Client: What chemical problem does this site on CysO-cysteine peptidase pose for a minibinder?

The target sequence is: MSDAEGPAAGATRPLEIPRAHCEAMIAHCRAESPLECCGLLGGRSPRVSAFFALPNVAAQGETRYEADPIAVIEAARTLREEGKEILAIYHSHPRWQAIPSRTDLELNYWGEMPRIIVSLLSEPPEIRAWRLDPESFEELPWTLIESDG

The starting binder is: RQEEVIRALERLAEEGNEDAKFLAIIVKEAVHLLKRLKREVEETGSKEPLREFKRELKRHKKAMLDYVPDEPELQRLIDEFMESLN

Co-folded model of the target and the binder:
């Protein structure tokens, strides 16, 4: 009992993402298709309560994303002013499954931060979350919630 | 010089400094984009996209410093990064 309840809260709790933010990510991805889009989810772990669509500055935007670092700085400042933090980065695969590509692993500057991938390959769009390592990835659970709380 | 800033931020992040962890992300993403823009100068002959990105980074120096107002070592590393853009 106690071992199962110990420090697990800090390291492994699934992100809780409101339906409105899932819908916002999907809408952003559809609006930018066939270009990849990207953005940030913020809040107080594990509850997402902030959404930022960010510019994709990649040269080959249909198959890559590069979040504008200036926009990331501004989003981080906004979150800090609200007592929140970045909880995940998301990007889209307009024409591919919601699984990290080799490029996603090679250009991952976000370390262990959850990576959300929205795929428009299927209907309804697929949303999956991942922890990326340099040569591998592991799927992370997440929970859809119906209210912001 | 940029790589030295990155390594210093990464060491502080490994020691548990969460602000350094975030700054390392920002600086690494910025350095990646700088490298791509430099290659594009060779391909296109135009330096303006690179110059504009450097100007935008410099315009946001205060925002980065304000993110870590009580952390002089991080502020020094931000200053070093910004000077590397000159």

Consultant: It must cover nonpolar surface while accommodating the charges around it. A target helix presents Pro69, Ile70, Val72, Ile73 and Ala76 beside Glu74, Arg77 and Arg80, while loops add Glu66, Tyr109 and Trp110. The binder faces these with its second and third helices. All structures and binding outcomes here are computed rather than measured.

Client: The starting design is our incumbent, the best so far. Its Asp19, in helix 2, forms a salt bridge with target Arg80. Is the D19W variant predicted to bind less well?

Consultant: No, about as well. Tryptophan lies against Arg80, while binder Tyr67 loses a hydrogen bond to that arginine. Packing may offset the lost polar contacts. A tie leaves the incumbent in place.

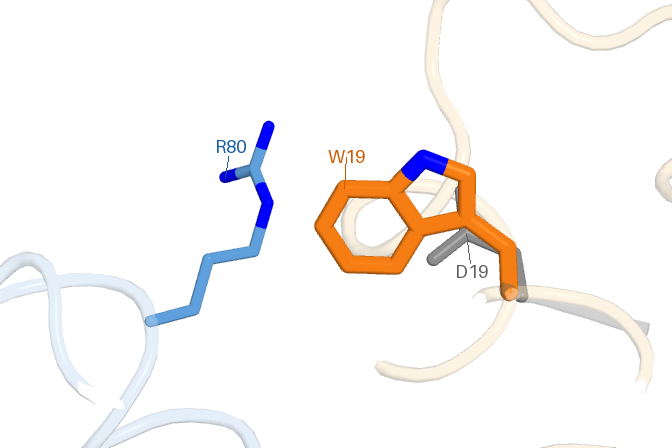
D19W beside target Arg80, with the old side chain gray, the new one orange and target residues blue. Only one of the repeated predictions is pictured each time, with dashes for its possible hydrogen bonds; the text counts only contacts that most of the models share.

Client: Binder Arg36, in helix 2, hydrogen-bonds to the target's Val57 backbone, touches Ala58 and Ala59, and pairs with Glu66. Is predicted binding better with R36N?

Consultant: No, about the same. Asparagine makes only a hydrogen bond to Glu66. Contacts shift elsewhere, and binder Leu33 reaching target Glu66 and Pro69 may help compensate.

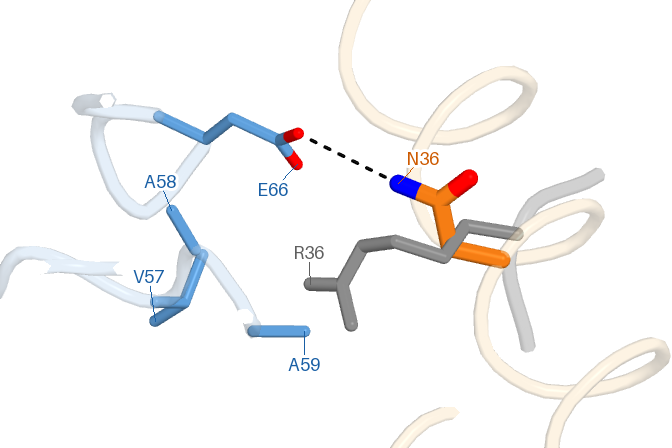
R36N with target Val57, Ala58, Ala59 and Glu66.

Client: Lys28, on the same binder helix, rests against target Tyr109. Does K28Q weaken modelled binding?

Consultant: No, it is essentially unchanged. Glutamine also rests on the ring, suggesting that this contact needs no positive charge.

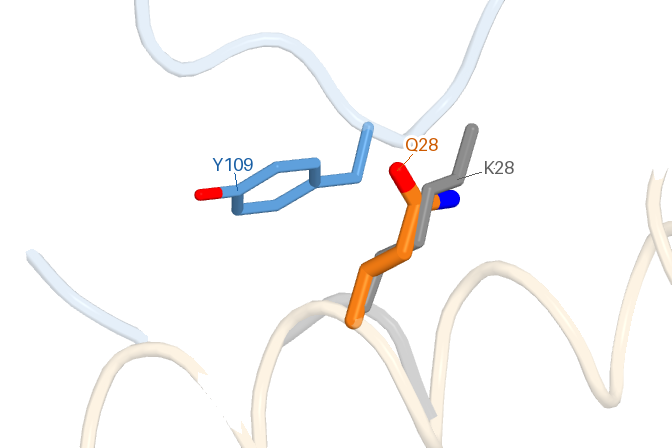
K28Q beside target Tyr109.

Client: Neighbouring Glu29 touches target Tyr109 and Trp110 and hydrogen-bonds to the latter. Does the E29K variant bind less well than the incumbent?

Consultant: No, it is predicted to bind just as well. Lysine leaves Trp110 and lies along target Ala67, Pro69 and Tyr109. Tolerance of a charge reversal suggests that neither charge is specifically required.

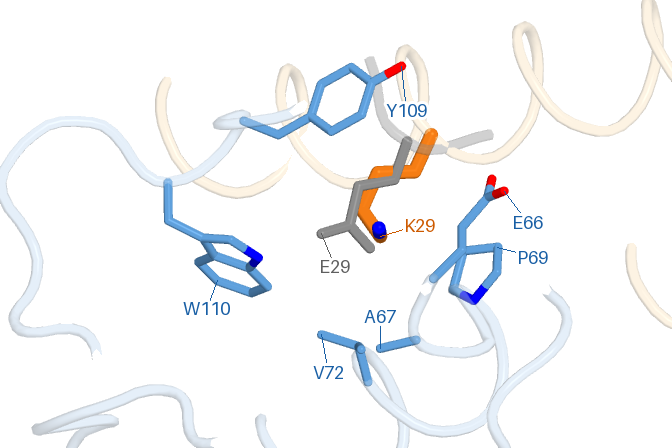
E29K with target Ala67, Pro69, Tyr109 and Trp110.

Client: Binder Ile25, in helix 2, also contacts target Tyr109 and Trp110. Is computed binding better with I25L?

Consultant: No, about the same. Leucine meets both rings too, so the position of the side chain's branch seems unimportant.

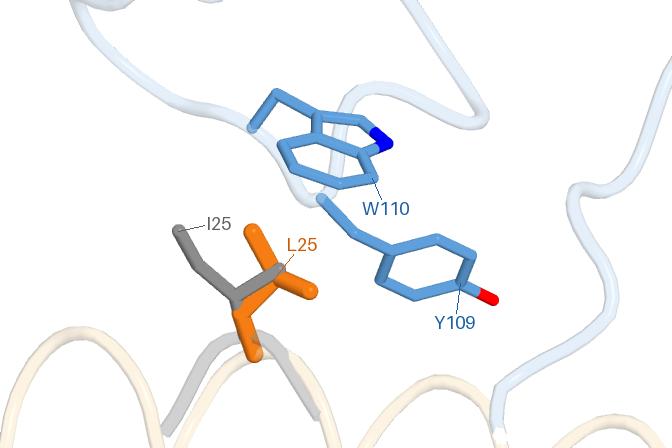
I25L beside target Tyr109 and Trp110.

Client: In helix 3, binder Tyr67 sits against target Ala76 and Arg80, with hydrogen bonds to Arg80 that include a backbone one. Does Y67R make this a weaker binder?

Consultant: Yes, far weaker in the prediction, and no reliable bound arrangement emerges. The new contacts are therefore unknown, but losing the ring and bringing a positive charge toward Arg80 could both hurt.

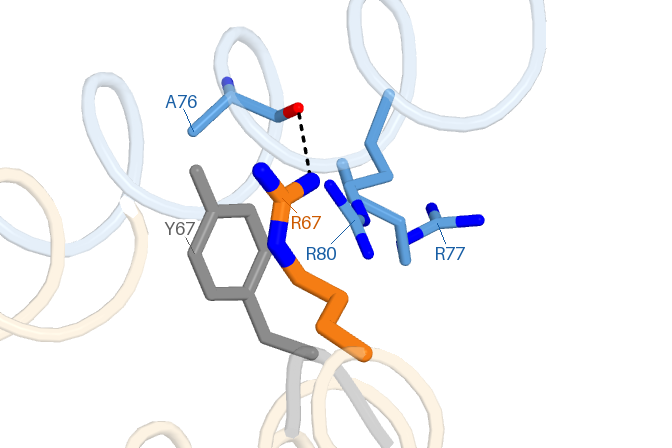
Y67R with target Ala76, Arg77 and Arg80.

Client: Binder Met64, also in helix 3, touches target Ile73. Is predicted binding better with M64F?

Consultant: Yes, far better, and this becomes the incumbent. Phenylalanine still touches Ile73. Binder Tyr67 now joins it there and binder Phe22 reaches target Trp110, although binder Glu56 leaves target Ile70. The larger, stiffer side chain probably fills the space better and helps seat the surrounding aromatics.

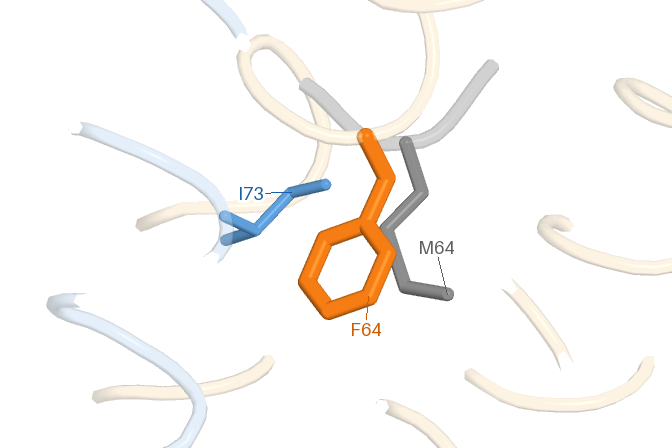
M64F beside target Ile73.

Client: Binder Ala30, in helix 2, lies against target Pro69. Does adding A30F leave the variant binding less well than the new incumbent?

Consultant: Yes, much less well, as modelled. The ring reaches target Pro69 and Ile70, but binder Phe22 loses target Trp110 and binder Ile26 loses Pro69. Bulk here probably wedges neighbouring surfaces apart.

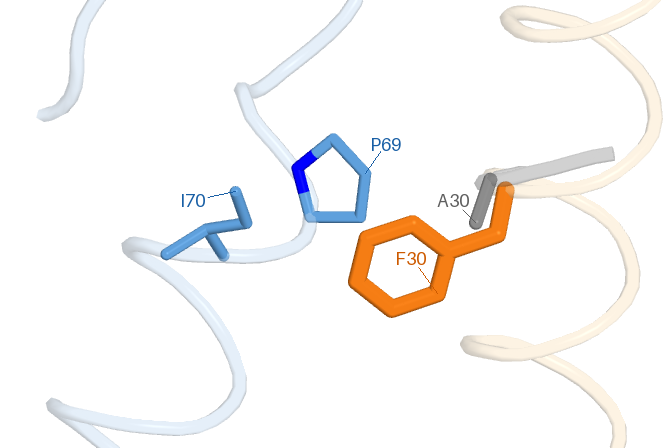
A30F with target Pro69 and Ile70.

Client: Binder Asp66, in helix 3, contacts target Arg77 through packing and a salt bridge, but lies near the like-charged target Glu81. Is binding expected to improve with D66W?

Consultant: No, it is predicted to worsen. Tryptophan still touches Arg77 but cannot pair with its charge. The salt bridge apparently outweighs any repulsion from Glu81.

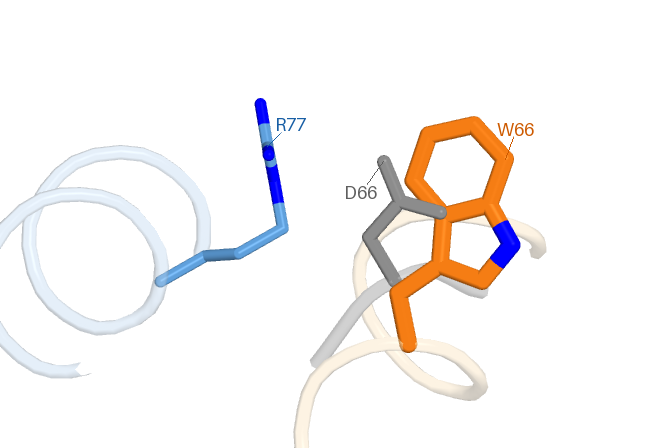
D66W beside target Arg77.

Client: Back at binder Ile25, against target Tyr109 and Trp110, does I25A weaken computed binding?

Consultant: No, it is about unchanged. Even alanine touches both rings, and binder Glu29 picks up contact with Trp110. With the leucine trial, this suggests that bulk at position 25 contributes little.

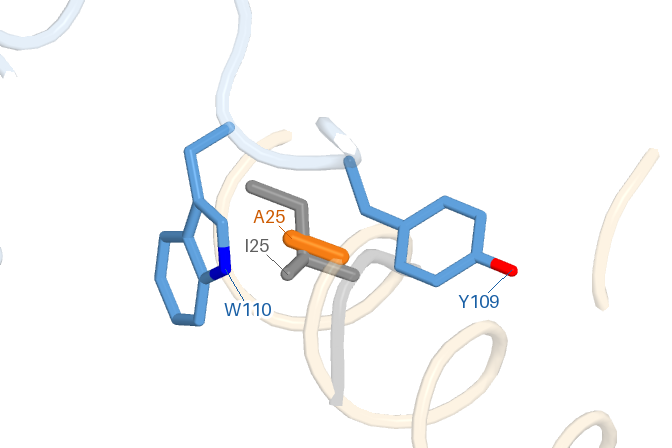
I25A with target Tyr109 and Trp110.

Client: Binder Phe53, in helix 3, covers target Pro69 and Ile70. Is the F53I variant predicted to bind less well than the incumbent?

Consultant: Yes, less well. Isoleucine keeps no consistent contact with the target, probably because it lacks the ring's reach. Being nonpolar appears insufficient here.

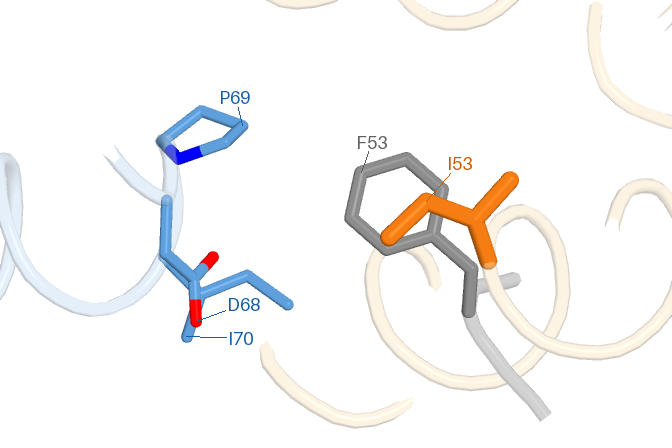
F53I with target Asp68, Pro69 and Ile70.

Client: In the incumbent, Ile26 of helix 2 nestles against target Pro69 and Val72. Is modelled binding better with I26Y?

Consultant: No, far worse. The binder cannot be placed with confidence, so any explanation is tentative. A large ring tipped with a hydroxyl may simply not fit this close, nonpolar spot.

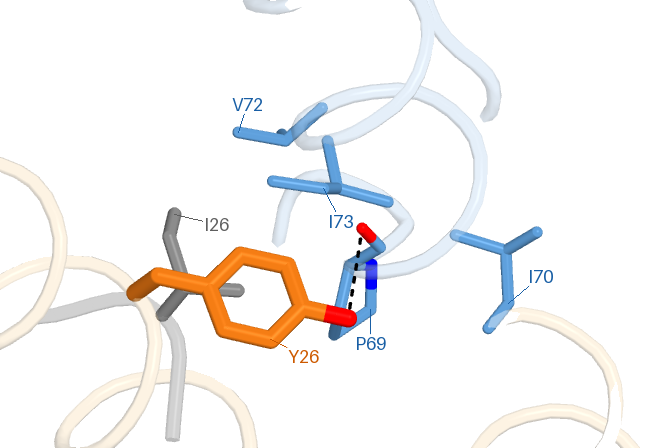
I26Y with target Pro69, Ile70, Val72 and Ile73.

Client: Binder Leu23, in helix 2, only grazes target Ile73. Does L23I weaken predicted binding?

Consultant: No, it stays about level. Isoleucine makes the same glancing contact, as one might expect of a conservative replacement with so little target to touch.

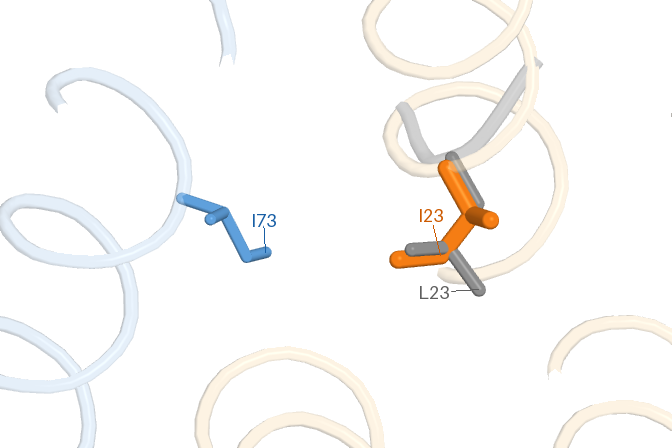
L23I beside target Ile73.

Client: The incumbent's Glu29 leans on target Tyr109. Does the E29M variant bind less well?

Consultant: No, it is predicted to bind better, and E29M joins M64F in the incumbent. Methionine spans target Ala67, Pro69, Tyr109 and Trp110. Lysine reaches most of these in the earlier trial without benefit, so the gain plausibly comes from filling this nonpolar recess without bringing a charge into it.

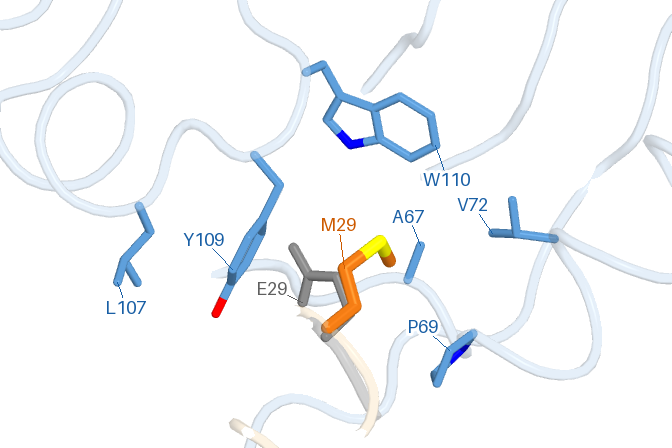
E29M with target Ala67, Pro69, Tyr109 and Trp110.

Client: Binder Phe22, in helix 2, contacts target Val72, Ala76, Ile86 and Trp110. Is computed binding better with F22Y?

Consultant: No, about the same. Tyrosine keeps Ile86 and Trp110 and exchanges the other two for target Met113. The ring seems able to accommodate a hydroxyl through a roughly even trade of contacts.

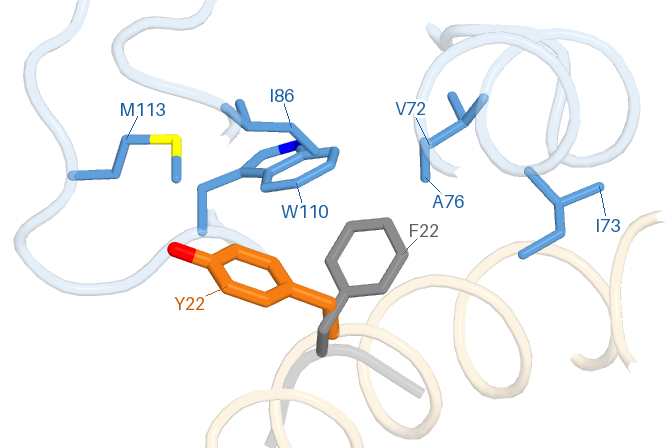
F22Y with target Val72, Ala76, Ile86, Trp110 and Met113.

Client: Binder Leu57, in helix 3, touches target Ile70. Does L57F make this a weaker binder?

Consultant: No, predicted binding is essentially unchanged. Phenylalanine keeps Ile70 and adds target Pro69, but binder Ala30 loses that proline. The ring may merely take over surface that is already covered.

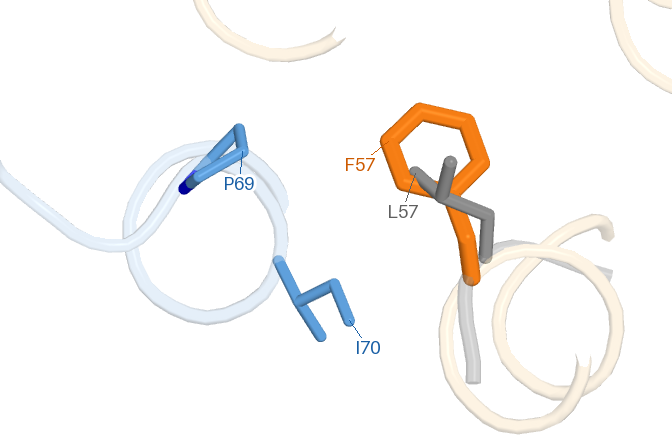
L57F beside target Pro69 and Ile70.

Client: Binder Met29 now sits among target Ala67, Pro69, Tyr109 and Trp110. Is the M29F variant expected to bind less well than the incumbent?

Consultant: Yes, less well. The ring keeps all but Ala67, while binder Phe22 loses target Trp110 and binder Phe53 loses target Ile70. The recess probably suits a flexible nonpolar chain better than a rigid ring.

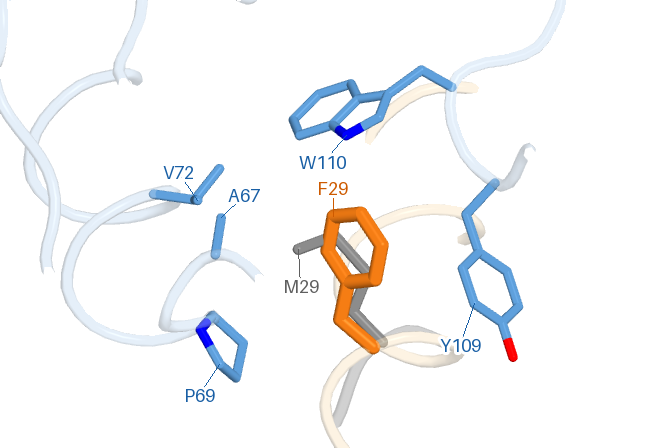
M29F with target Ala67, Pro69, Tyr109 and Trp110.

Client: Binder Ala63, in helix 3, meets target Ile73, Glu74 and Arg77. Is modelled binding better with A63L?

Consultant: No, about the same. Leucine touches the same residues, and the contacts gained and lost elsewhere may cancel. There seems to be room for a larger side chain, with no clear reward.

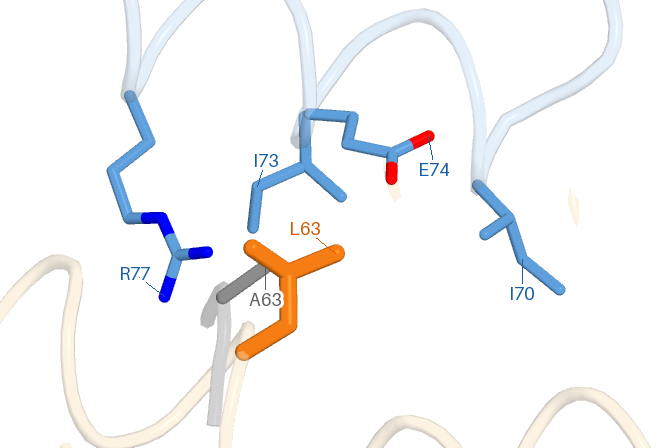
A63L with target Ile70, Ile73, Glu74 and Arg77.

Client: Returning to binder Ile26, against target Pro69 and Val72, does I26V weaken predicted binding?

Consultant: No, it is about unchanged. Valine keeps Pro69 and gives up Val72. Set beside the tyrosine trial, this suggests that the position tolerates slight trimming much better than a bulky ring.

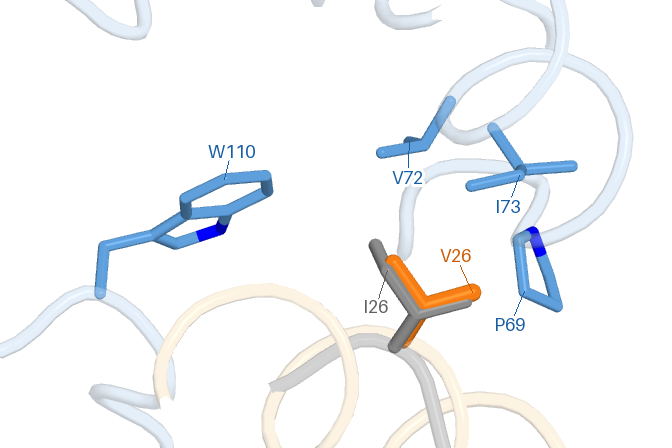
I26V with target Pro69, Val72, Ile73 and Trp110.

Client: Which design is best overall?

Consultant: The E29M/M64F variant, which is predicted to bind far better than the start and has a confidently modelled interface.

Its sequence is: RQEEVIRALERLAEEGNEDAKFLAIIVKMAVHLLKRLKREVEETGSKEPLREFKRELKRHKKAFLDYVPDEPELQRLIDEFMESLN

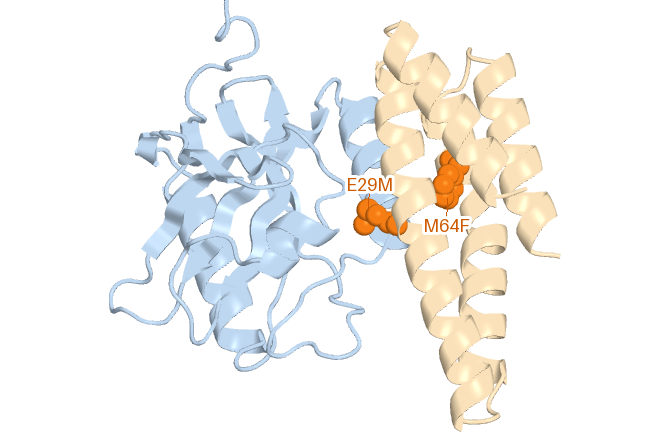
The whole final complex, with the target pale blue, the binder pale orange and the E29M/M64F side chains as orange spheres.

Client: What does this target want from a binder?

Consultant: The predictions favor nonpolar side chains sized to each spot: phenylalanine at binder position 64 against target Ile73, flexible methionine at 29 among target Ala67, Pro69, Tyr109 and Trp110, and phenylalanine at 53 to reach target Pro69 and Ile70. At the charged rim, they favor keeping binder Asp66 opposite target Arg77 and binder Tyr67 against target Arg80. Either phenylalanine or tyrosine serves at binder position 22, and isoleucine or valine at 26, while alanine suits 30. Binder positions 19, 23, 25, 28, 36, 57 and 63 accept the replacements tried without clear gain.

The same predictions argue against bulky rings at binder positions 26, 29 and 30, shortening the side chain at 53, giving up the salt bridge at 66, and placing arginine at 67 beside the target's own arginines.